Mutating a nanobody against a bacterial protein-tyrosine-phosphatase

The nanobody covers a stretch of the phosphatase where loops run beside a strand, with helices on either flank. The surface mixes acidic and basic side chains with exposed backbone. Nothing here is measured: both the structures and the effects of mutations are computed predictions.

Target sequence: MTQAILMVCLGNICRSPLAEGIMRHLITERGLEEQFTVDSCGTGSWHAGEAPHSGSRRVATQNGISLEGQRSRQLTRQDIVDFDWLVAMDTSNRNGIRHVDEQGLKHERTVLLLDYAGENSPRDVPDPYYEGGFEGVYKLIYRGCEGLLEHILAQS

Starting nanobody: QVQLVESGGGLVQAGGSLRLSCAASGFTSRIERMHWYRQAPGKEREWVAAINIRVGSTHYADSVKGRFTISRDNAKNTVYLQMNSLKPEDTAVYYCNVGVYFSAGRGYEYWGQGTQVTVSS

Here is the predicted structure of the unmutated complex.
Amino acid sequence: MTQAILMVCLGNICRSPLAEGIMRHLITERGLEEQFTVDSCGTGSWHAGEAPHSGSRRVATQNGISLEGQRSRQLTRQDIVDFDWLVAMDTSNRNGIRHVDEQGLKHERTVLLLDYAGENSPRDVPDPYYEGGFEGVYKLIYRGCEGLLEHILAQS
Amino acid sequence: QVQLVESGGGLVQAGGSLRLSCAASGFTSRIERMHWYRQAPGKEREWVAAINIRVGSTHYADSVKGRFTISRDNAKNTVYLQMNSLKPEDTAVYYCNVGVYFSAGRGYEYWGQGTQVTVSS
Repeated sequence: MTQAILMVCLGNICRSPLAEGIMRHLITERGLEEQFTVDSCGTGSWHAGEAPHSGSRRVATQNGISLEGQRSRQLTRQDIVDFDWLVAMDTSNRNGIRHVDEQGLKHERTVLLLDYAGENSPRDVPDPYYEGGFEGVYKLIYRGCEGLLEHILAQS
Repeated sequence: QVQLVESGGGLVQAGGSLRLSCAASGFTSRIERMHWYRQAPGKEREWVAAINIRVGSTHYADSVKGRFTISRDNAKNTVYLQMNSLKPEDTAVYYCNVGVYFSAGRGYEYWGQGTQVTVSS
């Protein structure tokens, strides 16, 4: 059975594209690409159809990760049904997912990425859209994705 | 050689329908997602619709929601855009766009050359 992971931020151009790319990379490194699919979306729709922000593409490329083929889209109610894990970049994103998931169908599987990034991690991935800091954001997301993937694999 | 070929465009009267096709060939990897875009003369390219190939979810721009349907025929590696209740403002060149992912986290984006849709009033 293929497990489906959905990365969620506000605009789906900075943070959740990086998380999607990083998670796909980690899955591919373990030879698990047939067992997983990864996608991303935003709680807002302002950037629908746009490619990832140039800052996210640059930092991903510097680390050997491609974001090509990703396009922003908005979170839908159907995503709650279709995805096994709903992964929020920050607490506002998690609240947005929970607002859409009125019946609580995925309550246990709606998680904060950085809850998996170690004891001293901030709770929220900062939004680099206005102030930058894409390298730091990349590192935080990477740690979160590593821990989350280990968590998912441990649950068999 | 990886290629995307759009077809099915043409001239149609307002209120009519067209079905566009995007045939993908030369792909040795799984196609993860496909998009339709359109570009009217003098305007920026506009996203129209998307399909996630692995989970089957579909998404639409507000301007086409309820009128356009994106779908896939897996056996033919072809994506369709069924366009109903066409309006003159739907006149544009329609492009398909494909994301493809390979081992080691590498991925590529491909664009077709486009197909013209003209909706007369």

Numbering is sequential along each chain, not by an antibody scheme. Residues belong to the nanobody unless marked as the target's. Each mutant is built from and compared with the parent sequence, the best design so far.

What happens with R to K at position 33 and E to D at position 109? R33 in CDR1 forms salt bridges with target E20 and D39, close to the like charge of target R24. E109 in CDR3 pairs with target R71 and rests on target G69, near target E68.

Prediction: A large loss, with no reliable docking. Both charges are preserved, so reach or shape may matter, but neither mutation can be singled out.

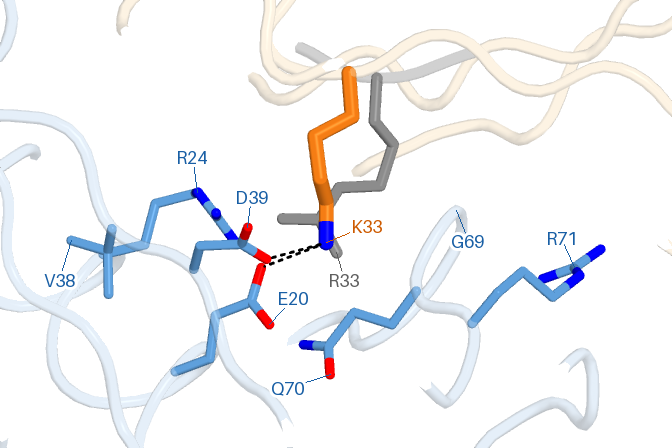
Position 33, R (gray) to K (orange), with target residues including E20, R24 and D39 in blue. Each close-up shows one of several predicted models, with close polar atoms joined by dashes; the text follows the consensus of the predictions, so the two can differ.

What about R to Y at position 33 alone, replacing the partner of target E20 and D39?

Prediction: This ranks far worse, and the model cannot place the nanobody with confidence. A bulky ring probably fits poorly against these acids.

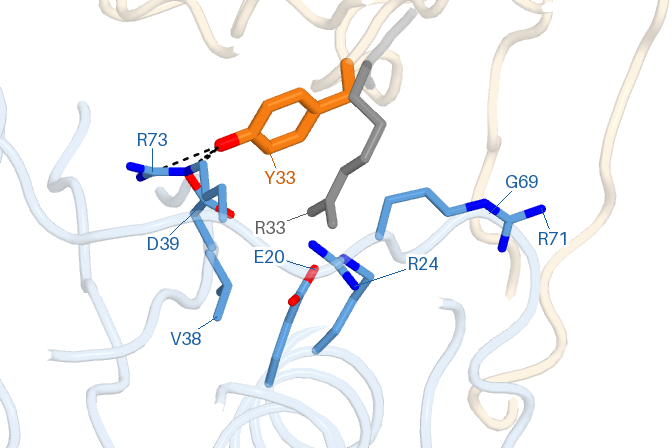
R to Y at position 33, near target E20, R24 and D39.

Does Y to N at position 108 matter? This CDR3 tyrosine only grazes target E68.

Prediction: The mutation is neutral and is not kept. Asparagine grazes the same residue, suggesting that the ring contributes little.

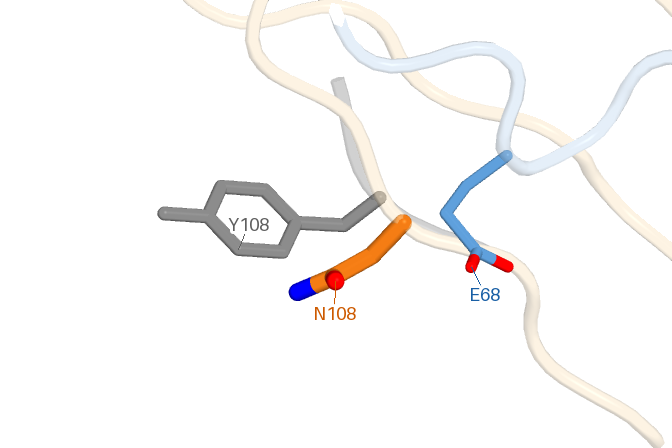
Y to N at position 108, beside target E68.

How does E to Y at position 109 fare? The glutamate lies near acidic target E68 and pairs with target R71.

Prediction: It is expected to hurt badly, leaving no credible complex. Losing the salt bridge likely outweighs any relief from repulsion.

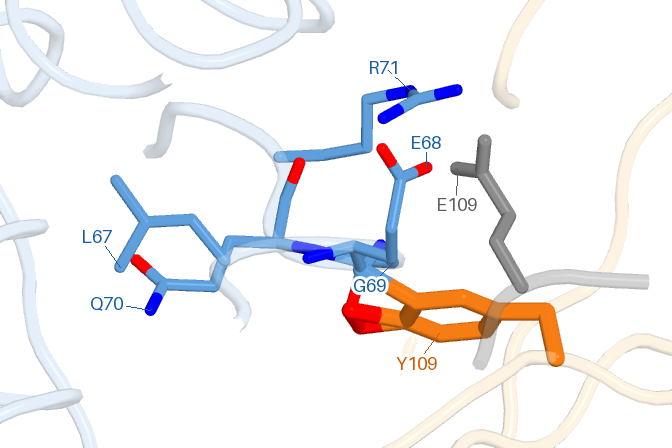
E to Y at position 109, with target E68, G69 and R71.

What follows from S to A at position 57 with G to D at position 99? S57 in CDR2 brushes target D79 and D82, and G99 in CDR3 brushes target G69.

Prediction: The pair is strongly deleterious, and docking becomes uncertain. The missing hydroxyl or crowding by the aspartate could be responsible.

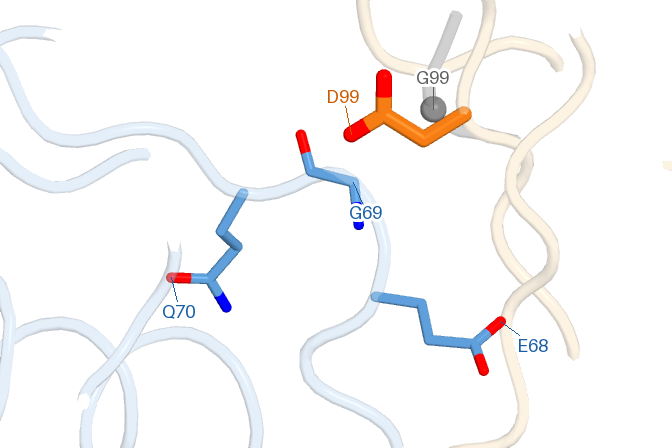
G to D at position 99, near target E68, G69 and Q70.

Now take Y to E at position 101. The CDR3 ring lies against target R24 and hydrogen-bonds to the backbone of target E68. What changes?

Prediction: The mutant ranks far below the parent, without a dependable binding mode. Target R24 seems to favor a broad packing surface over an opposite charge.

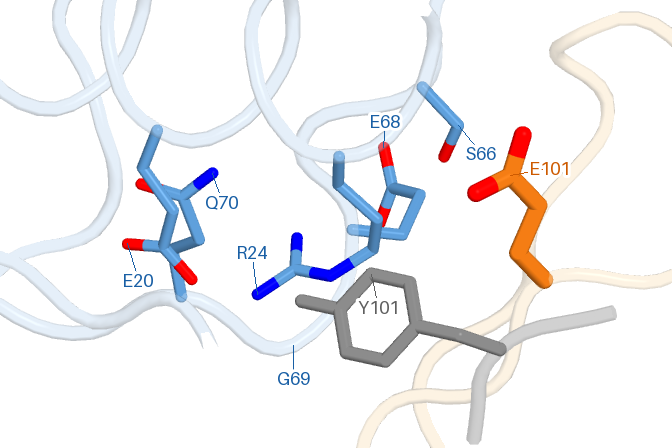
Y to E at position 101, with target R24 and E68.

What of V to I at position 55 and S to I at position 57? In CDR2, V55 leans on target F83, while S57 skims target D79 and D82.

Prediction: Another large loss, with no clear placement. Added hydrophobic bulk may suit this acidic edge poorly, though the two effects cannot be separated.

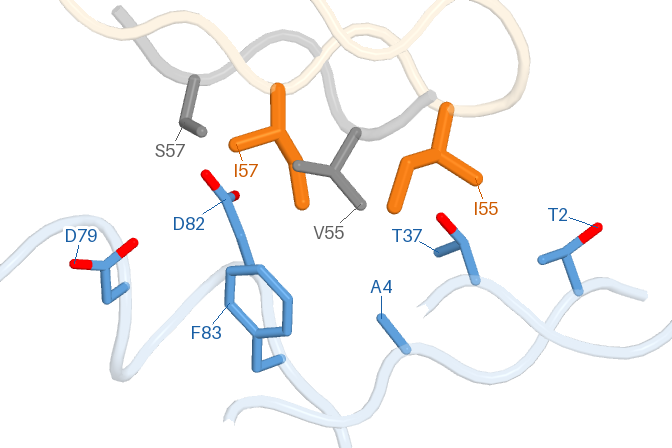
Isoleucines at positions 55 and 57, near target D79, D82 and F83.

What does G to S at position 107 do? The backbone of this CDR3 glycine hydrogen-bonds to target S66.

Prediction: It is beneficial and enters the parent sequence. Serine keeps that bond and adds hydrogen bonds to the target's S66 side chain and its backbone at S66 and E68. These plausibly outweigh the bond that Y101 loses to target E68.

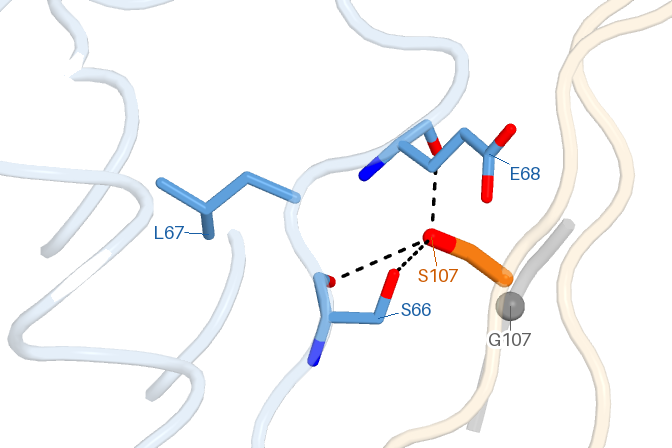
G to S at position 107, beside target S66, L67 and E68.

And S to N at position 57? In the current parent, this serine sits against target D82.

Prediction: The mutant ranks worse, and its placement is unreliable. Asparagine is still polar, so size or hydrogen-bond geometry may be the difficulty.

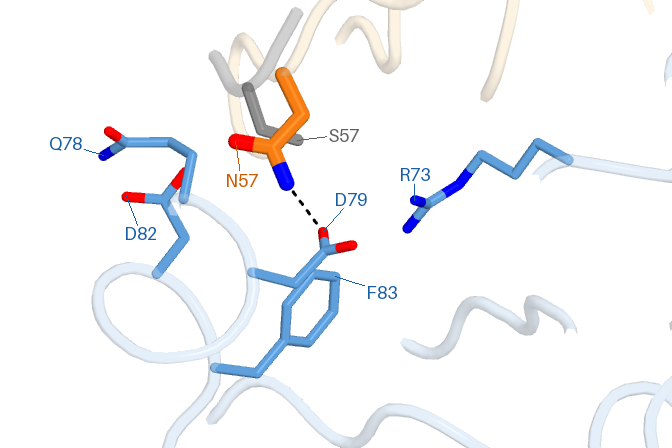
S to N at position 57, near target D79, D82 and F83.

How about S to K at position 107, where serine bonds to target S66 and the backbone of target E68?

Prediction: Lysine is expected to hurt severely, and no convincing complex forms. Its long chain probably cannot reproduce the hydroxyl's close bonds.

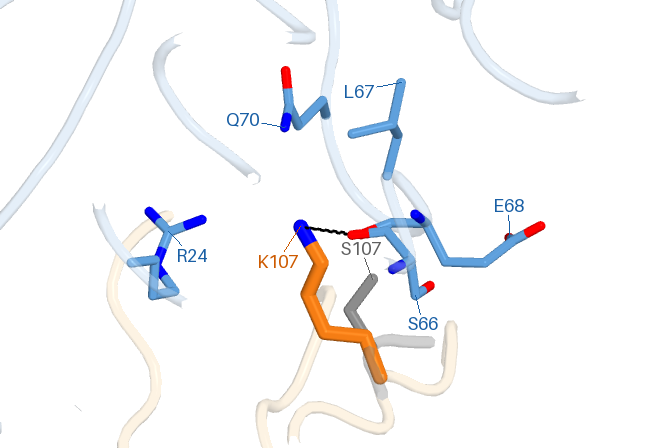
S to K at position 107, with target S66 and E68.

What if R to K at position 33 comes with Y to R at position 108? R33 bridges to target E20 and D39 near target R24, and Y108 lightly touches target E68 and G69.

Prediction: A gain, and both mutations are carried forward. K33 keeps the salt bridges without the close approach to target R24, while R108 remains peripheral. Reduced repulsion may help, although neither mutation is tested alone. Lysine is evidently tolerated, which casts suspicion on D109 in the first mutant.

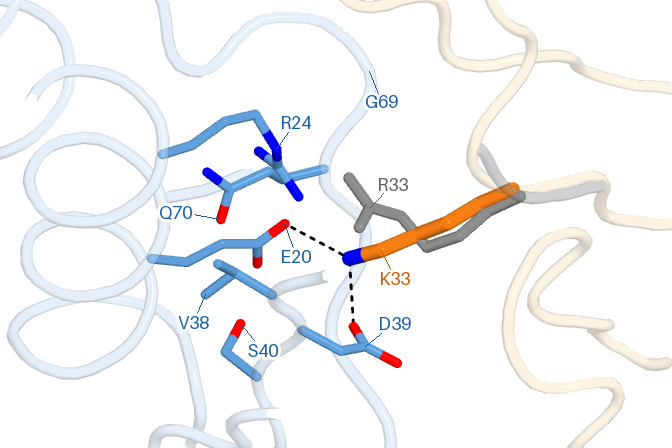
R to K at position 33, near target E20, R24 and D39.

What comes of K to Q at position 33 with E to F at position 109? K33 pairs with target E20 and D39. E109 pairs with target R71, rests on target E68 and G69, and bonds to E68 through its own backbone.

Prediction: This combination ranks far worse. Q33 hardly reaches target D39, and F109 keeps only the packing. Y37, W47 and N52 lose contacts, while new bonds form to target T2 and T37. The lost bridge to target R71 is a likely contributor, given the earlier result with tyrosine.

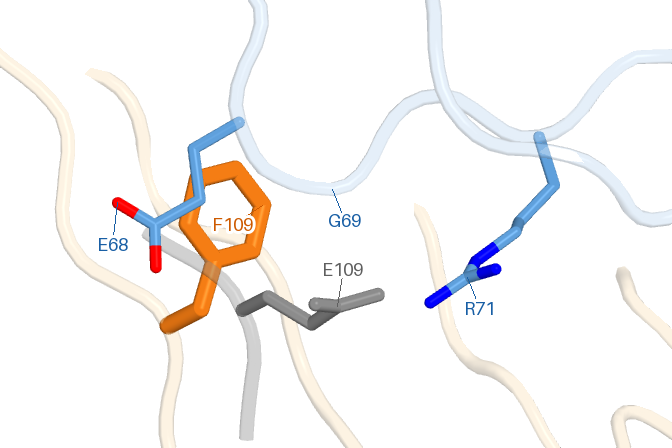
E to F at position 109, with target E68, G69 and R71.

Does S to G at position 103 make a difference? This CDR3 serine just reaches target T28.

Prediction: The effect is neutral, so the parent stands. Glycine touches target T28 just as lightly, and new hydrogen bonds from R54 and H59 bring no clear benefit.

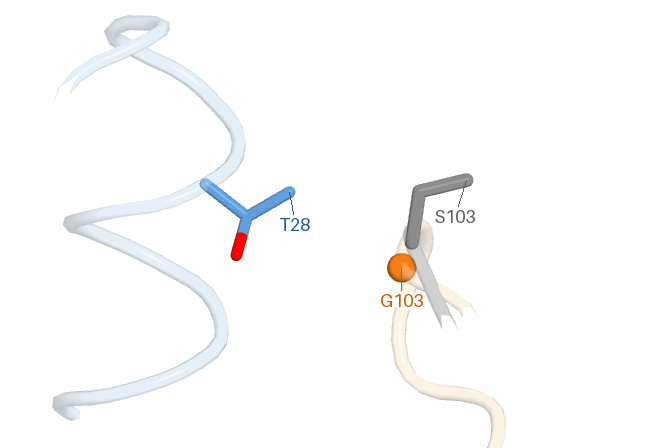
S to G at position 103, beside target T28.

What results from G to L at position 105 and S to D at position 107? In CDR3, G105 bonds backbone to backbone with target S66, and S107 bonds to target S66 and E68.

Prediction: Together they are strongly deleterious. L105 makes no lasting contact, and D107 only skims target R24, S66 and E68. New contacts from E32, R54 and F102 apparently cannot replace the lost hold on this loop.

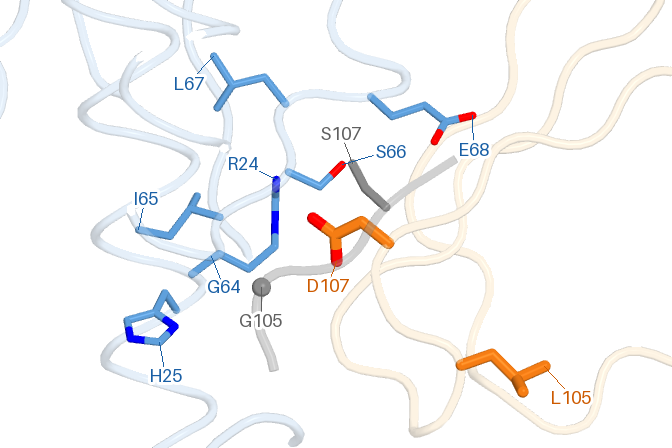
Leucine at position 105 and aspartate at 107, near target R24, S66 and E68.

Where does K to N at position 33 lead? The lysine forms salt bridges with target E20 and D39.

Prediction: Asparagine ranks better and joins the parent sequence. It hydrogen-bonds to target D39, and neighboring E32 gains a bond to target T37, while R30 and R54 lose contacts with target E34 and F36. A compact polar group seems sufficient here, though the contacts do not fully explain the gain.

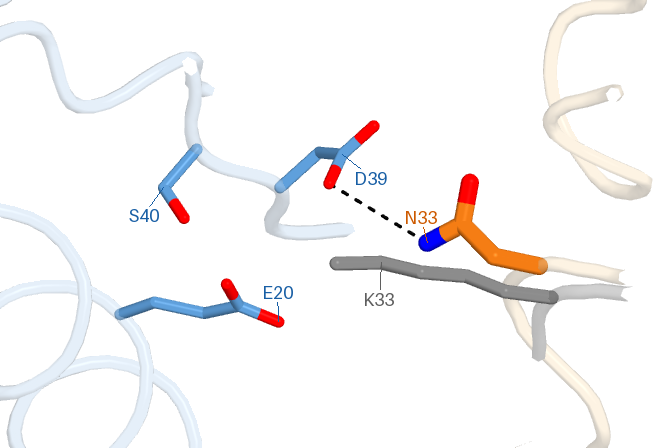
K to N at position 33, with target E20, D39 and S40.

What about N to Q at position 97 with Y to W at position 101? In CDR3, N97 grazes target R71 and Y101 lies against target R24.

Prediction: The pair is expected to help, and both are kept. Q97 bonds to the backbone of target G69, W101 spreads across target R24 and E33, and S57 gains a bond to target D79. Longer reach, a broader ring or both could account for this.

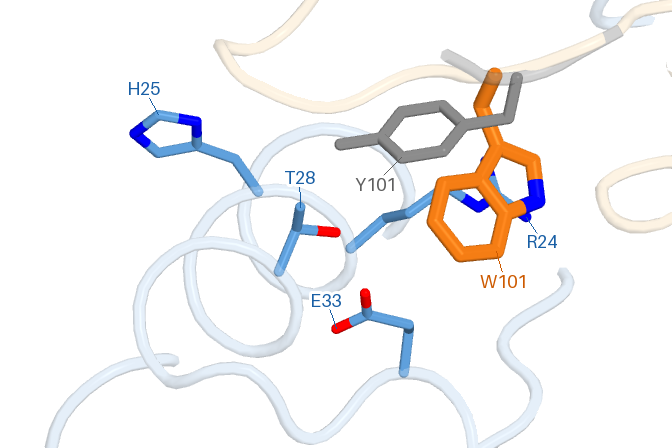
Y to W at position 101, near target R24, T28 and E33.

How does N to Y at position 33 compare? The asparagine hydrogen-bonds to target D39.

Prediction: A large loss, with no trustworthy docking. As before, the ring is probably too bulky for this polar site.

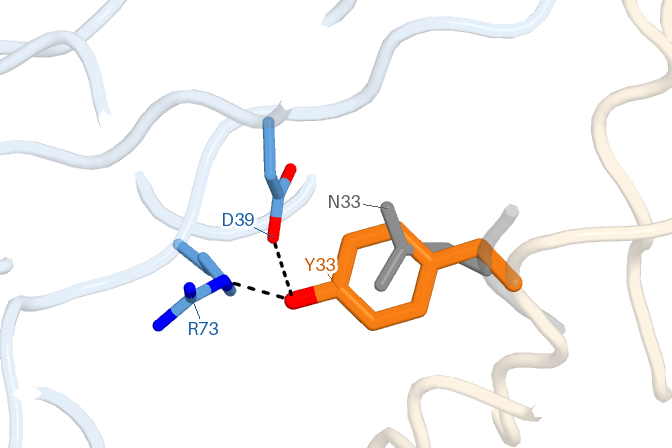
N to Y at position 33, with target D39 and R73.

What happens with A to N at position 104 and E to Y at position 109? A104 in CDR3 brushes target H25, T28 and G64, while E109 holds target R71 and lies along target E68 and G69.

Prediction: The mutant ranks far worse and cannot be placed reliably. Y109 was strongly deleterious alone, so it may suffice to explain this, leaving the effect of N104 unknown.

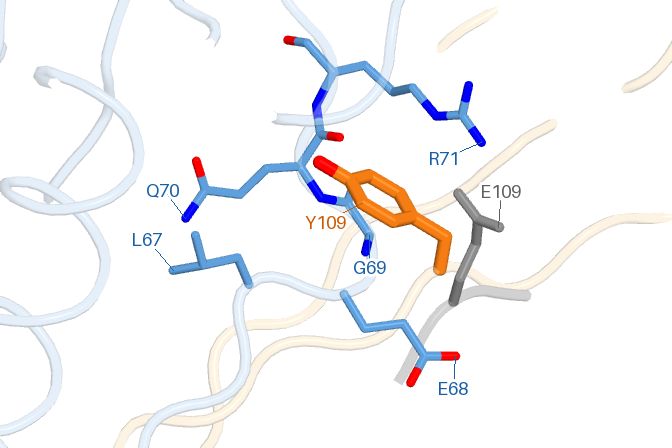
E to Y at position 109, overlaid on the earlier design's pose, with target E68, G69 and R71.

The best design carries N33, Q97, W101, S107 and R108. It ranks far better than the start, and its interface is modelled with confidence.

Final nanobody: QVQLVESGGGLVQAGGSLRLSCAASGFTSRIENMHWYRQAPGKEREWVAAINIRVGSTHYADSVKGRFTISRDNAKNTVYLQMNSLKPEDTAVYYCQVGVWFSAGRSREYWGQGTQVTVSS

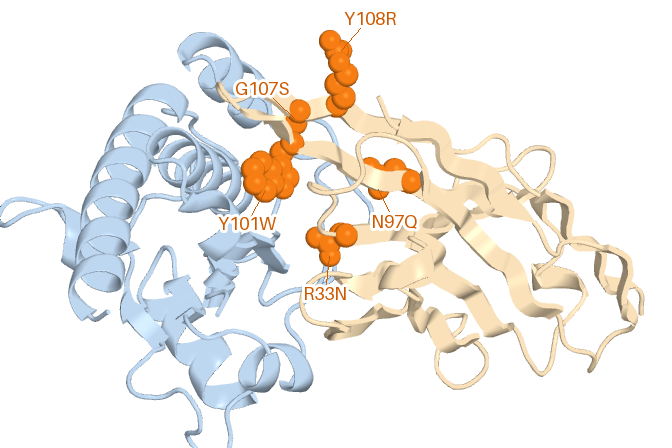
The final complex, target pale blue and nanobody pale orange, with mutated side chains as orange spheres.

The predictions favor a nanobody that grips the target loop from S66 to R71, with glutamate at 109 for target R71 and a small hydroxyl at 107 for target S66 and E68. G105 and Q97 add hydrogen bonds to the loop's backbone, though neither is tested alone. Position 101 appears to need an aromatic ring against target R24. Position 33 does best with asparagine facing target D39, and position 57 with serine beside target D79 and D82. H35, Y37, W47, N52 and H59 complete much of the interface but are never varied, while peripheral 103 and 108 tolerate the changes tried. The predictions argue against tyrosine at 33, a charge at 101 or 107, a larger side chain at 57, and replacing the glutamate at 109.